# Changes to a minibinder against a Marinobacter DUF7673 domain-containing protein

The target was a DUF7673 domain-containing protein from Marinobacter.

Target sequence: MAARLAAQRMFIETELPVIRQRGQAALFRLLPVALSDTGQSSVVARFLLGLYNGKRFPMDMTELRRLDRALLVDCLAVLEMDHQPEMEIHLYVENGGTLFEELADRFQ

Starting binder sequence: YSEKDLIYLNILLLGIENLEDYTDELLKNMNSLVSYLDRKFPTNLSSLKEVKEPIEKALKSKDPKERKKYIEKAAKILKKAIKKKAKKEEKKQ

A model of the two together, with the target as the first chain:
């Protein structure tokens, strides 16, 4: 009991802030990619839209196979952050609701 | 147009400021976004043409320190453009 609580506290105090910082930085790298018009842009956009609204934008996880490794690693970092989110994914950026709906319009 | 253009410029800046490895993939994606925005807003964003040059120089360089230097230059140009455009939006009040 006491060892589990101490380990849980250490995770919250040391690892979780790092996970959140890395995830936020990865999100900021992915957003311009999602807004571009390349083949990988559509995969990144669908991934982020899936986190934004999974019911409207279900994600085919096998599409992640099309990503270069750097983009995949960033997607994984965002997903790890979103496992214990501080806020909805679109709220990390100013005007994020407008941005994500603009992104959604491109995919109908 | 106006407010959406500021959103896209800020997203480009956020991406540039958070680059860690300056890989070909990430720099090519940034260049693609700049090209997309230049096509979408050709009359209003002369500073985007100024941002493209250092990004292209970073892509041609094989030295990570040179890539970082050029990307930091692009970020400075972009910050100036964002501040200038934000001031114009305020004056419309």

Every structure and effect reported here was computed rather than measured.

## Ile7Leu/Leu19Phe

Binder Ile7, in helix 1, lay against target Asn95, Thr98 and Leu99, while Leu19, in a loop, grazed target Arg29. The changes were predicted to make the design bind worse, and the starting sequence remained the incumbent. Phe19 rested on Arg29, but Leu7 kept only Leu99, and binder Ile11 lost target Val93. Either change could have been responsible.

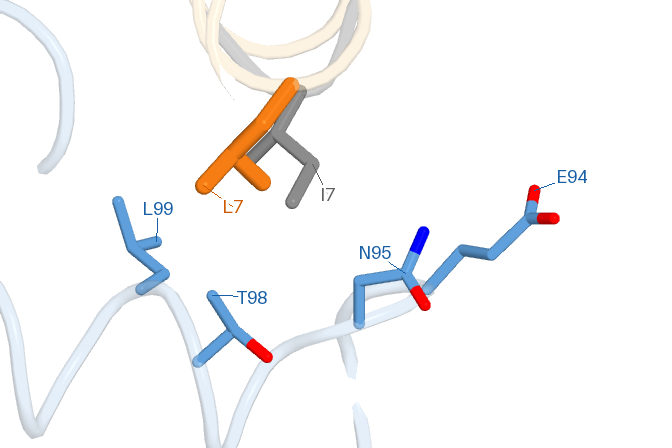
Ile7Leu beside target Asn95, Thr98 and Leu99, with the old side chain gray, the new one orange and target residues blue. In every panel, a dashed line is a polar contact in that particular model; the description keeps to bonds found in a majority of the models.

## Leu33Lys/Arg39Asp

In binder helix 2, Leu33 covered target Pro32 and Leu35, and Arg39 formed a salt bridge with target Asp37. The mutant was expected to bind far less readily and was dropped. It could not be placed reliably on the target. A charge on a nonpolar patch and an acid facing another acid were both plausible causes.

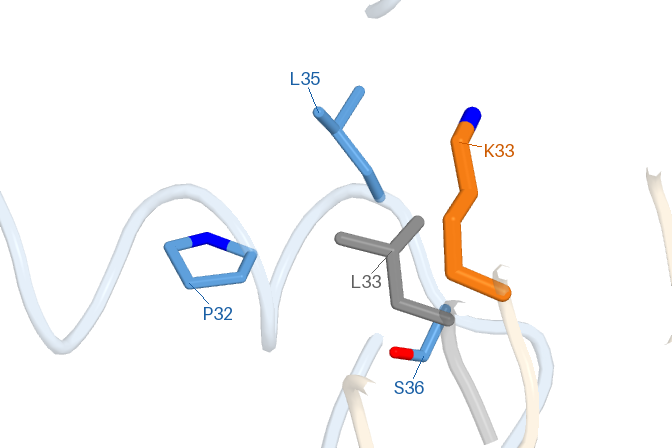
Leu33Lys, laid onto the incumbent's pose, beside target Pro32, Leu35 and Ser36.

## Tyr36Trp

Binder Tyr36, in helix 2, only brushed target Leu35 and Asp37. The modelled mutant engaged the target about as strongly as the incumbent, which stayed. Trp36 lay against target Arg106, apparently too peripheral a contact to matter.

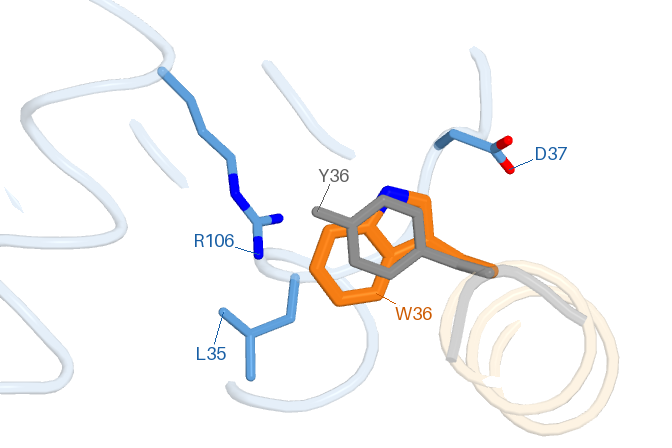
Tyr36Trp with target Leu35, Asp37 and Arg106.

## Asn18Tyr

Binder Asn18, in helix 1, contacted target Ala25 and Phe28 and made a backbone hydrogen bond with target Arg29. The mutant was predicted to bind more loosely and was discarded. Tyr18 retained all these interactions, so the contacts did not explain the decline.

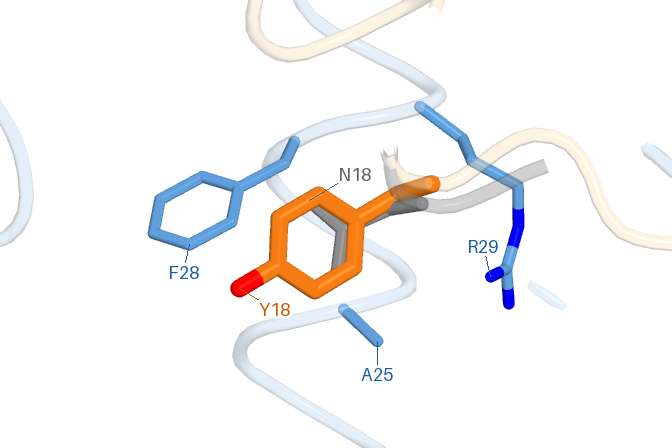
Asn18Tyr with target Ala25, Phe28 and Arg29.

## Ile7Tyr/Leu14Tyr

Binder Ile7 met target Asn95, Thr98 and Leu99, and Leu14, further along helix 1, met target Phe28. The pair greatly reduced predicted binding and was not kept. No dependable binding mode emerged. Either bulky ring, or both, may have prevented the helix from seating.

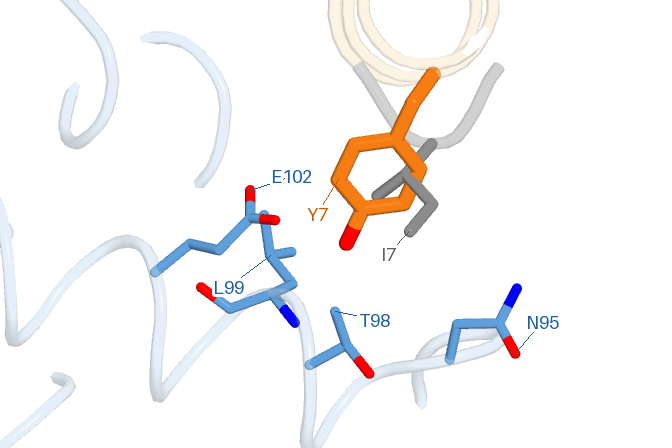
Ile7Tyr with target Asn95, Thr98, Leu99 and Glu102.

## Leu26Tyr/Asp38Glu

In binder helix 2, Leu26 scarcely reached target Leu71, and Asp38 had no lasting target contact. These changes made the design bind far better in the prediction, and it became the incumbent.

Tyr26 spread across target Arg29, Val33, Leu71 and Asp74 and hydrogen-bonded to Asp74, while Glu38 still had no stable partner. Binder Leu19 also settled onto target Arg29, and binder Asn29 gained a hydrogen bond to target Ser36. A ring with a polar tip would suit this mixed nonpolar and charged surface, although neither change was tested alone.

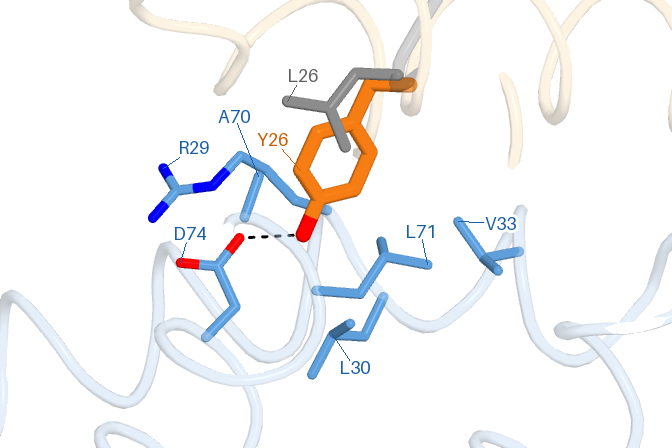
Leu26Tyr with target Arg29, Val33, Leu71 and Asp74.

## Leu14Tyr/Tyr26Val

Binder Leu14 rested on target Phe28, and Tyr26 spanned target Arg29, Val33, Leu71 and Asp74. The mutant was predicted to bind much less readily and was set aside. Tyr14 still met Phe28, but the short Val26 held no consistent contact. Links to target Thr98, Val93 and Ser36 also disappeared. Emptying the Tyr26 site was a plausible cost, though it could not be separated from the change at position 14.

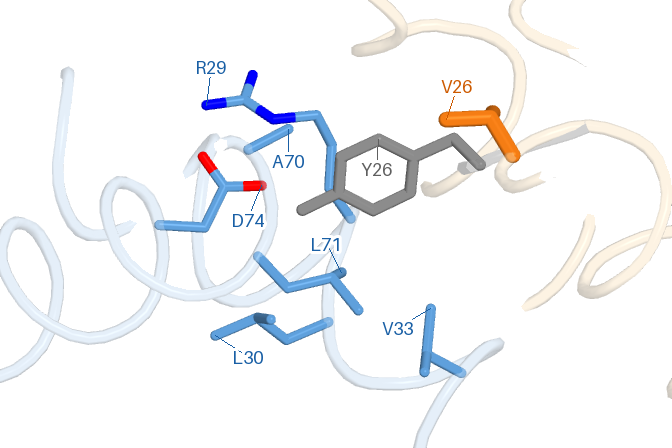
Tyr26Val with target Arg29, Val33, Leu71 and Asp74.

## Ile11Val

Binder Ile11, in helix 1, sat among target Leu31, Pro32, Leu35, Val93 and Leu99. The mutant was computed to engage the target about as strongly as the incumbent, which was retained. Val11 gave up only Val93, suggesting that a smaller branched side chain covered this hydrophobic patch adequately.

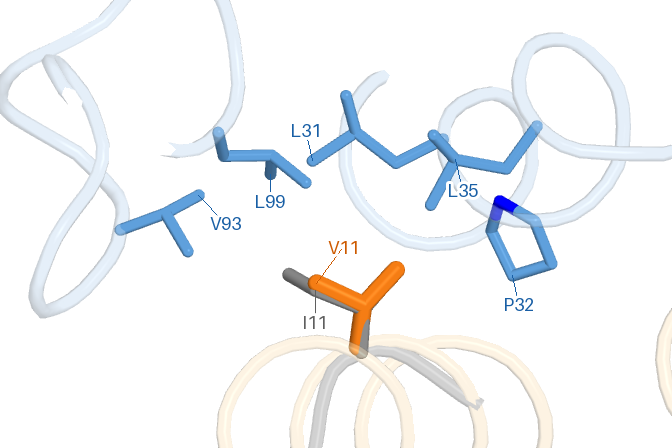
Ile11Val among target Leu31, Pro32, Leu35, Val93 and Leu99.

## Leu19Ser/Glu25Asp

Binder Leu19 leaned on target Arg29, and Glu25, in helix 2, touched target Asp68 despite their like charges. Predicted binding was looser, and the incumbent stood. Ser19 only skimmed Arg29, and Asp25 lost the packing while staying near the negative charge. The salt bridge from binder Glu20 to Arg29 vanished, as did contacts from binder Tyr8 to target Leu99 and binder Tyr26 to target Leu71. Shortening either side chain may have loosened the fit.

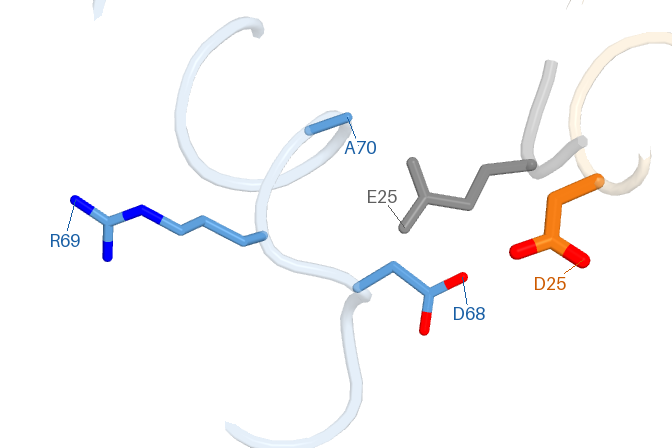
Glu25Asp with target Asp68, Arg69 and Ala70.

## Leu33Ile

Binder Leu33 lay over target Pro32, Leu35 and Ser36. The change reduced predicted binding and was not adopted. Ile33 touched target Val33 in place of Leu35, and binder Asn29 lost its hydrogen bond to Ser36. Branching close to the backbone probably left isoleucine poorly shaped to reach Leu35.

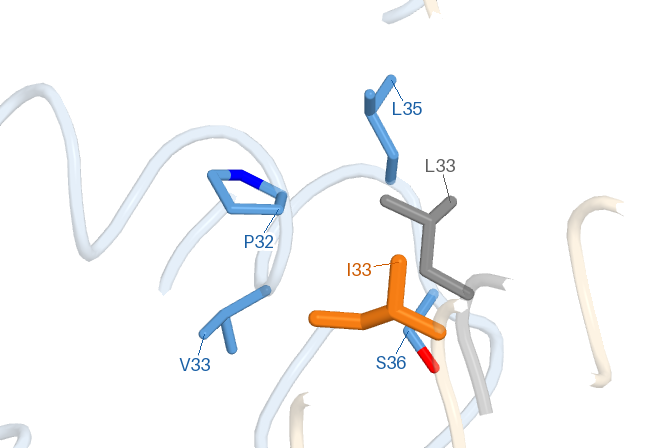
Leu33Ile with target Pro32, Val33, Leu35 and Ser36.

## Gly15Glu

Binder Gly15, in helix 1, made glancing contact with target Phe28, Arg29 and Pro32. The change was predicted to make binding far worse and was rejected. Glu15 pressed on Pro32, binder Met30 lost that residue, and binder Glu20 lost its salt bridge to Arg29. Glycine probably allowed a close approach that left no room for a long, charged side chain.

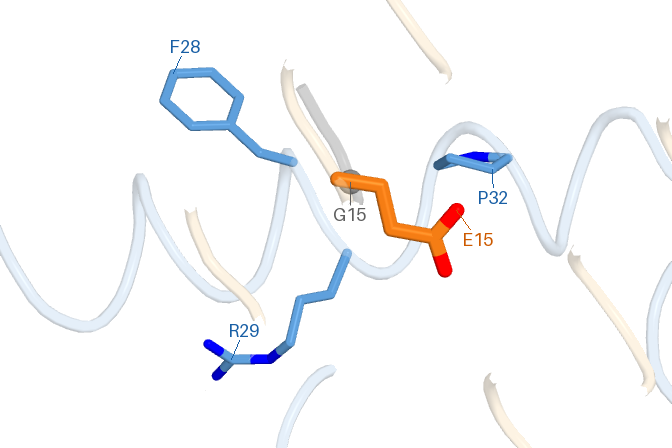
Gly15Glu with target Phe28, Arg29 and Pro32.

## Asn29Trp/Met30Arg

In binder helix 2, Asn29 touched target Val33 and Thr38 and hydrogen-bonded to target Ser36 and Thr38, while Met30 met target Pro32. The mutant was expected to bind far less readily and went no further. Trp29 kept Val33 and Thr38 and added target Gln40 and Leu71, but made neither hydrogen bond. Arg30 found no regular partner, and the binder's Glu20 salt bridge broke. The added bulk apparently did not offset these losses, though the two changes could not be disentangled.

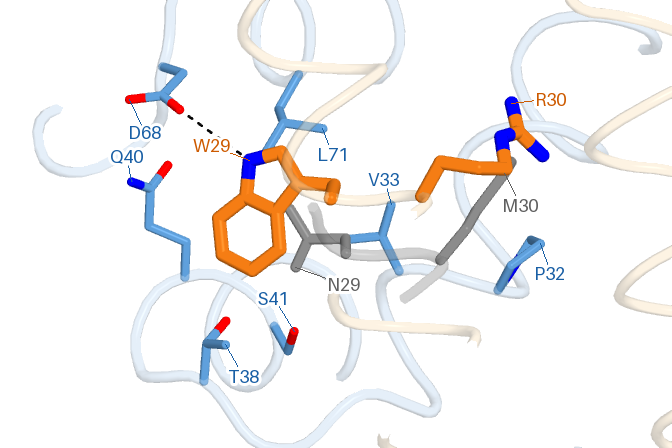
Asn29Trp/Met30Arg with target Pro32, Val33, Thr38, Gln40 and Leu71.

## Leu14Phe/Glu20Asp

Binder Leu14 adjoined target Phe28, and loop residue Glu20 paired with target Arg29. The modelled mutant engaged the target less strongly than the incumbent, which stayed. Phe14 kept Phe28, but Asp20 hardly reached Arg29, and helix 1 lost target Thr98 and Val93. The shorter acid, the larger ring or both may have been at fault.

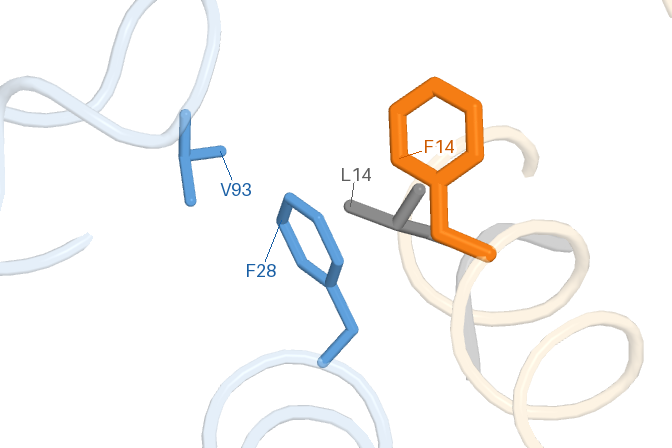
Leu14Phe with target Phe28 and Val93.

## Ile11Val/Tyr36Phe

Binder Ile11 occupied the patch around target Leu31, Pro32, Leu35, Val93 and Leu99, and Tyr36 lightly touched target Leu35 and Arg106. The mutant was predicted to bind about as tightly as the incumbent and did not replace it. Val11 again lost only Val93, and Phe36 lay on Arg106. The tyrosine hydroxyl appeared dispensable in this design.

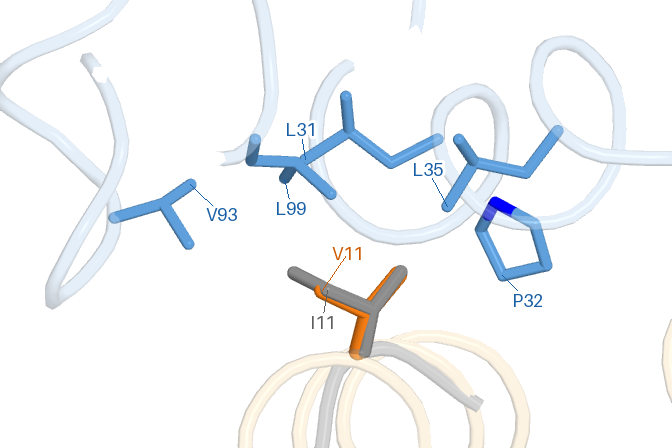
Ile11Val with target Leu31, Pro32, Leu35, Val93 and Leu99.

## Gly15Asn/Glu25Ala

Binder Gly15 lay close to target Phe28, Arg29 and Pro32, and Glu25 abutted target Asp68. The pair sharply reduced predicted binding and was abandoned. The binder's position on the target became uncertain, even though Ala25 removed a like-charge pairing. Crowding at position 15 would agree with Gly15Glu, but a cost from Glu25Ala could not be excluded.

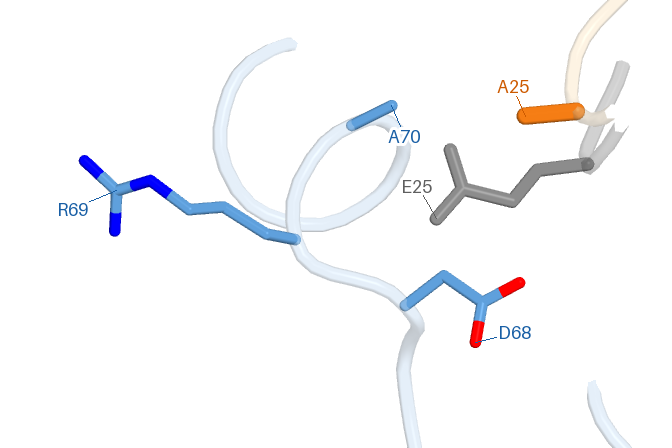
Glu25Ala with target Asp68, Arg69 and Ala70.

## Ile7Leu

Binder Ile7 touched target Asn95, Thr98 and Leu99. The change made essentially no difference to predicted binding, and the incumbent was kept. Leu7 contacted only Leu99, which binder Tyr8 no longer reached. This tolerance cast suspicion on Leu19Phe in the first mutant, although that mutant had a different parent.

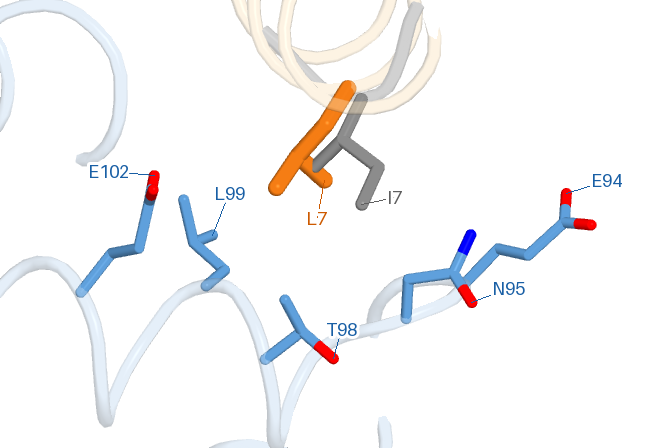
Ile7Leu with target Asn95, Thr98, Leu99 and Glu102.

## Lys4Asn/Leu14Phe

Binder Lys4, in helix 1, lay against target Glu102 in a salt bridge, and Leu14 met target Phe28. The mutant was expected to bind less readily and was not retained. Asn4 offered Glu102 only a hydrogen bond, Phe14 stayed on Phe28, and binder Ile11 lost target Val93. Either the missing charge or the added bulk could have mattered.

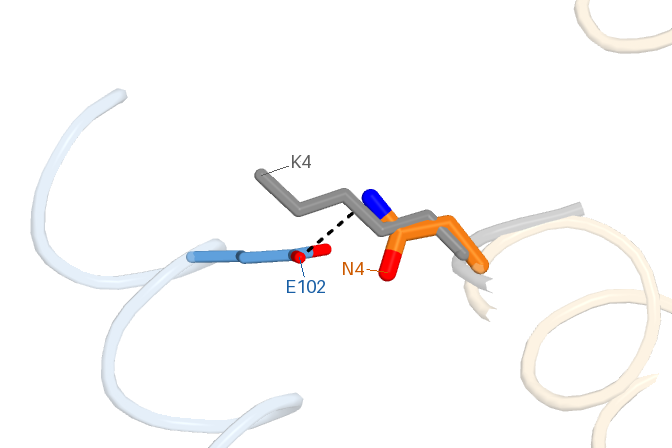
Lys4Asn with target Glu102.

## Leu33Phe

Binder Leu33 contacted target Pro32, Leu35 and Ser36. The mutant was computed to engage the target more strongly and became the incumbent. Phe33 kept the same partners, and its broad ring probably covered them more fully. Binder Met30 gained target Arg29, and binder Tyr36 hydrogen-bonded to target Arg106. Binder Ile7 lost target Thr98 and Leu99. The hydrogen bond from binder Asn29 to Ser36 also went, so its loss alone was unlikely to explain the Leu33Ile result.

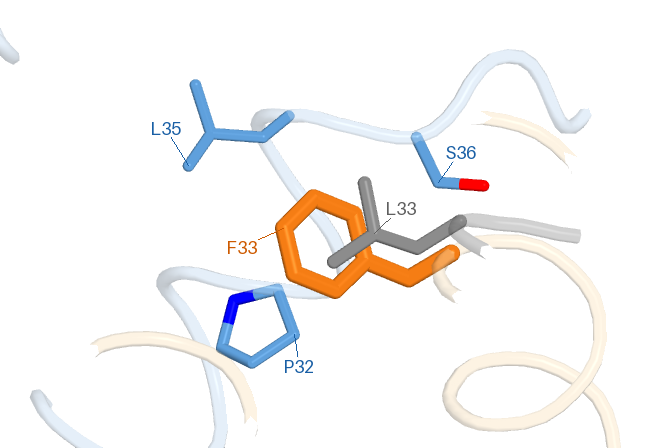
Leu33Phe with target Pro32, Leu35 and Ser36.

## Final design and target preferences

The best design overall carried Leu26Tyr/Leu33Phe/Asp38Glu. It had a confidently modelled interface and was predicted to bind far better than the start.

Final binder sequence: YSEKDLIYLNILLLGIENLEDYTDEYLKNMNSFVSYLERKFPTNLSSLKEVKEPIEKALKSKDPKERKKYIEKAAKILKKAIKKKAKKEEKKQ

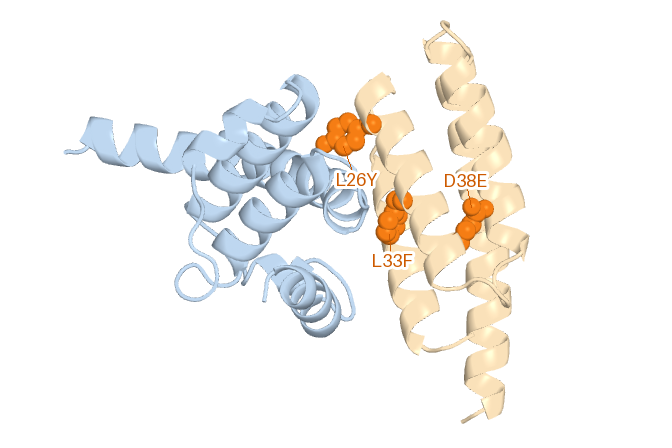
The final complex, with the target pale blue, the binder pale orange and side chains that differ from the start as orange spheres.

The predictions favored nonpolar cover around target Pro32 and Leu35: isoleucine or valine at binder position 11, methionine at 30, and phenylalanine over leucine or isoleucine at 33. The favored design placed tyrosine at 26, spanning target Arg29, Val33, Ala70 and Leu71 and hydrogen-bonding to Asp74, although its benefit was never separated from Asp38Glu. Near target Phe28, the predictions favored Gly15 and Asn18, and Leu14 outperformed every mutant with a ring there, each of which carried a second change.

Salt bridges joined binder Lys4, Glu20 and Arg39 to target Glu102, Arg29 and Asp37, and paired changes that disrupted them all fared worse. Position 7 tolerated leucine, and position 36 accepted each aromatic residue tried. The predictions argued against a side chain at 15, tyrosine at 18 and isoleucine at 33, and, less certainly, against a small residue at 26 or a charge at 30 or 33.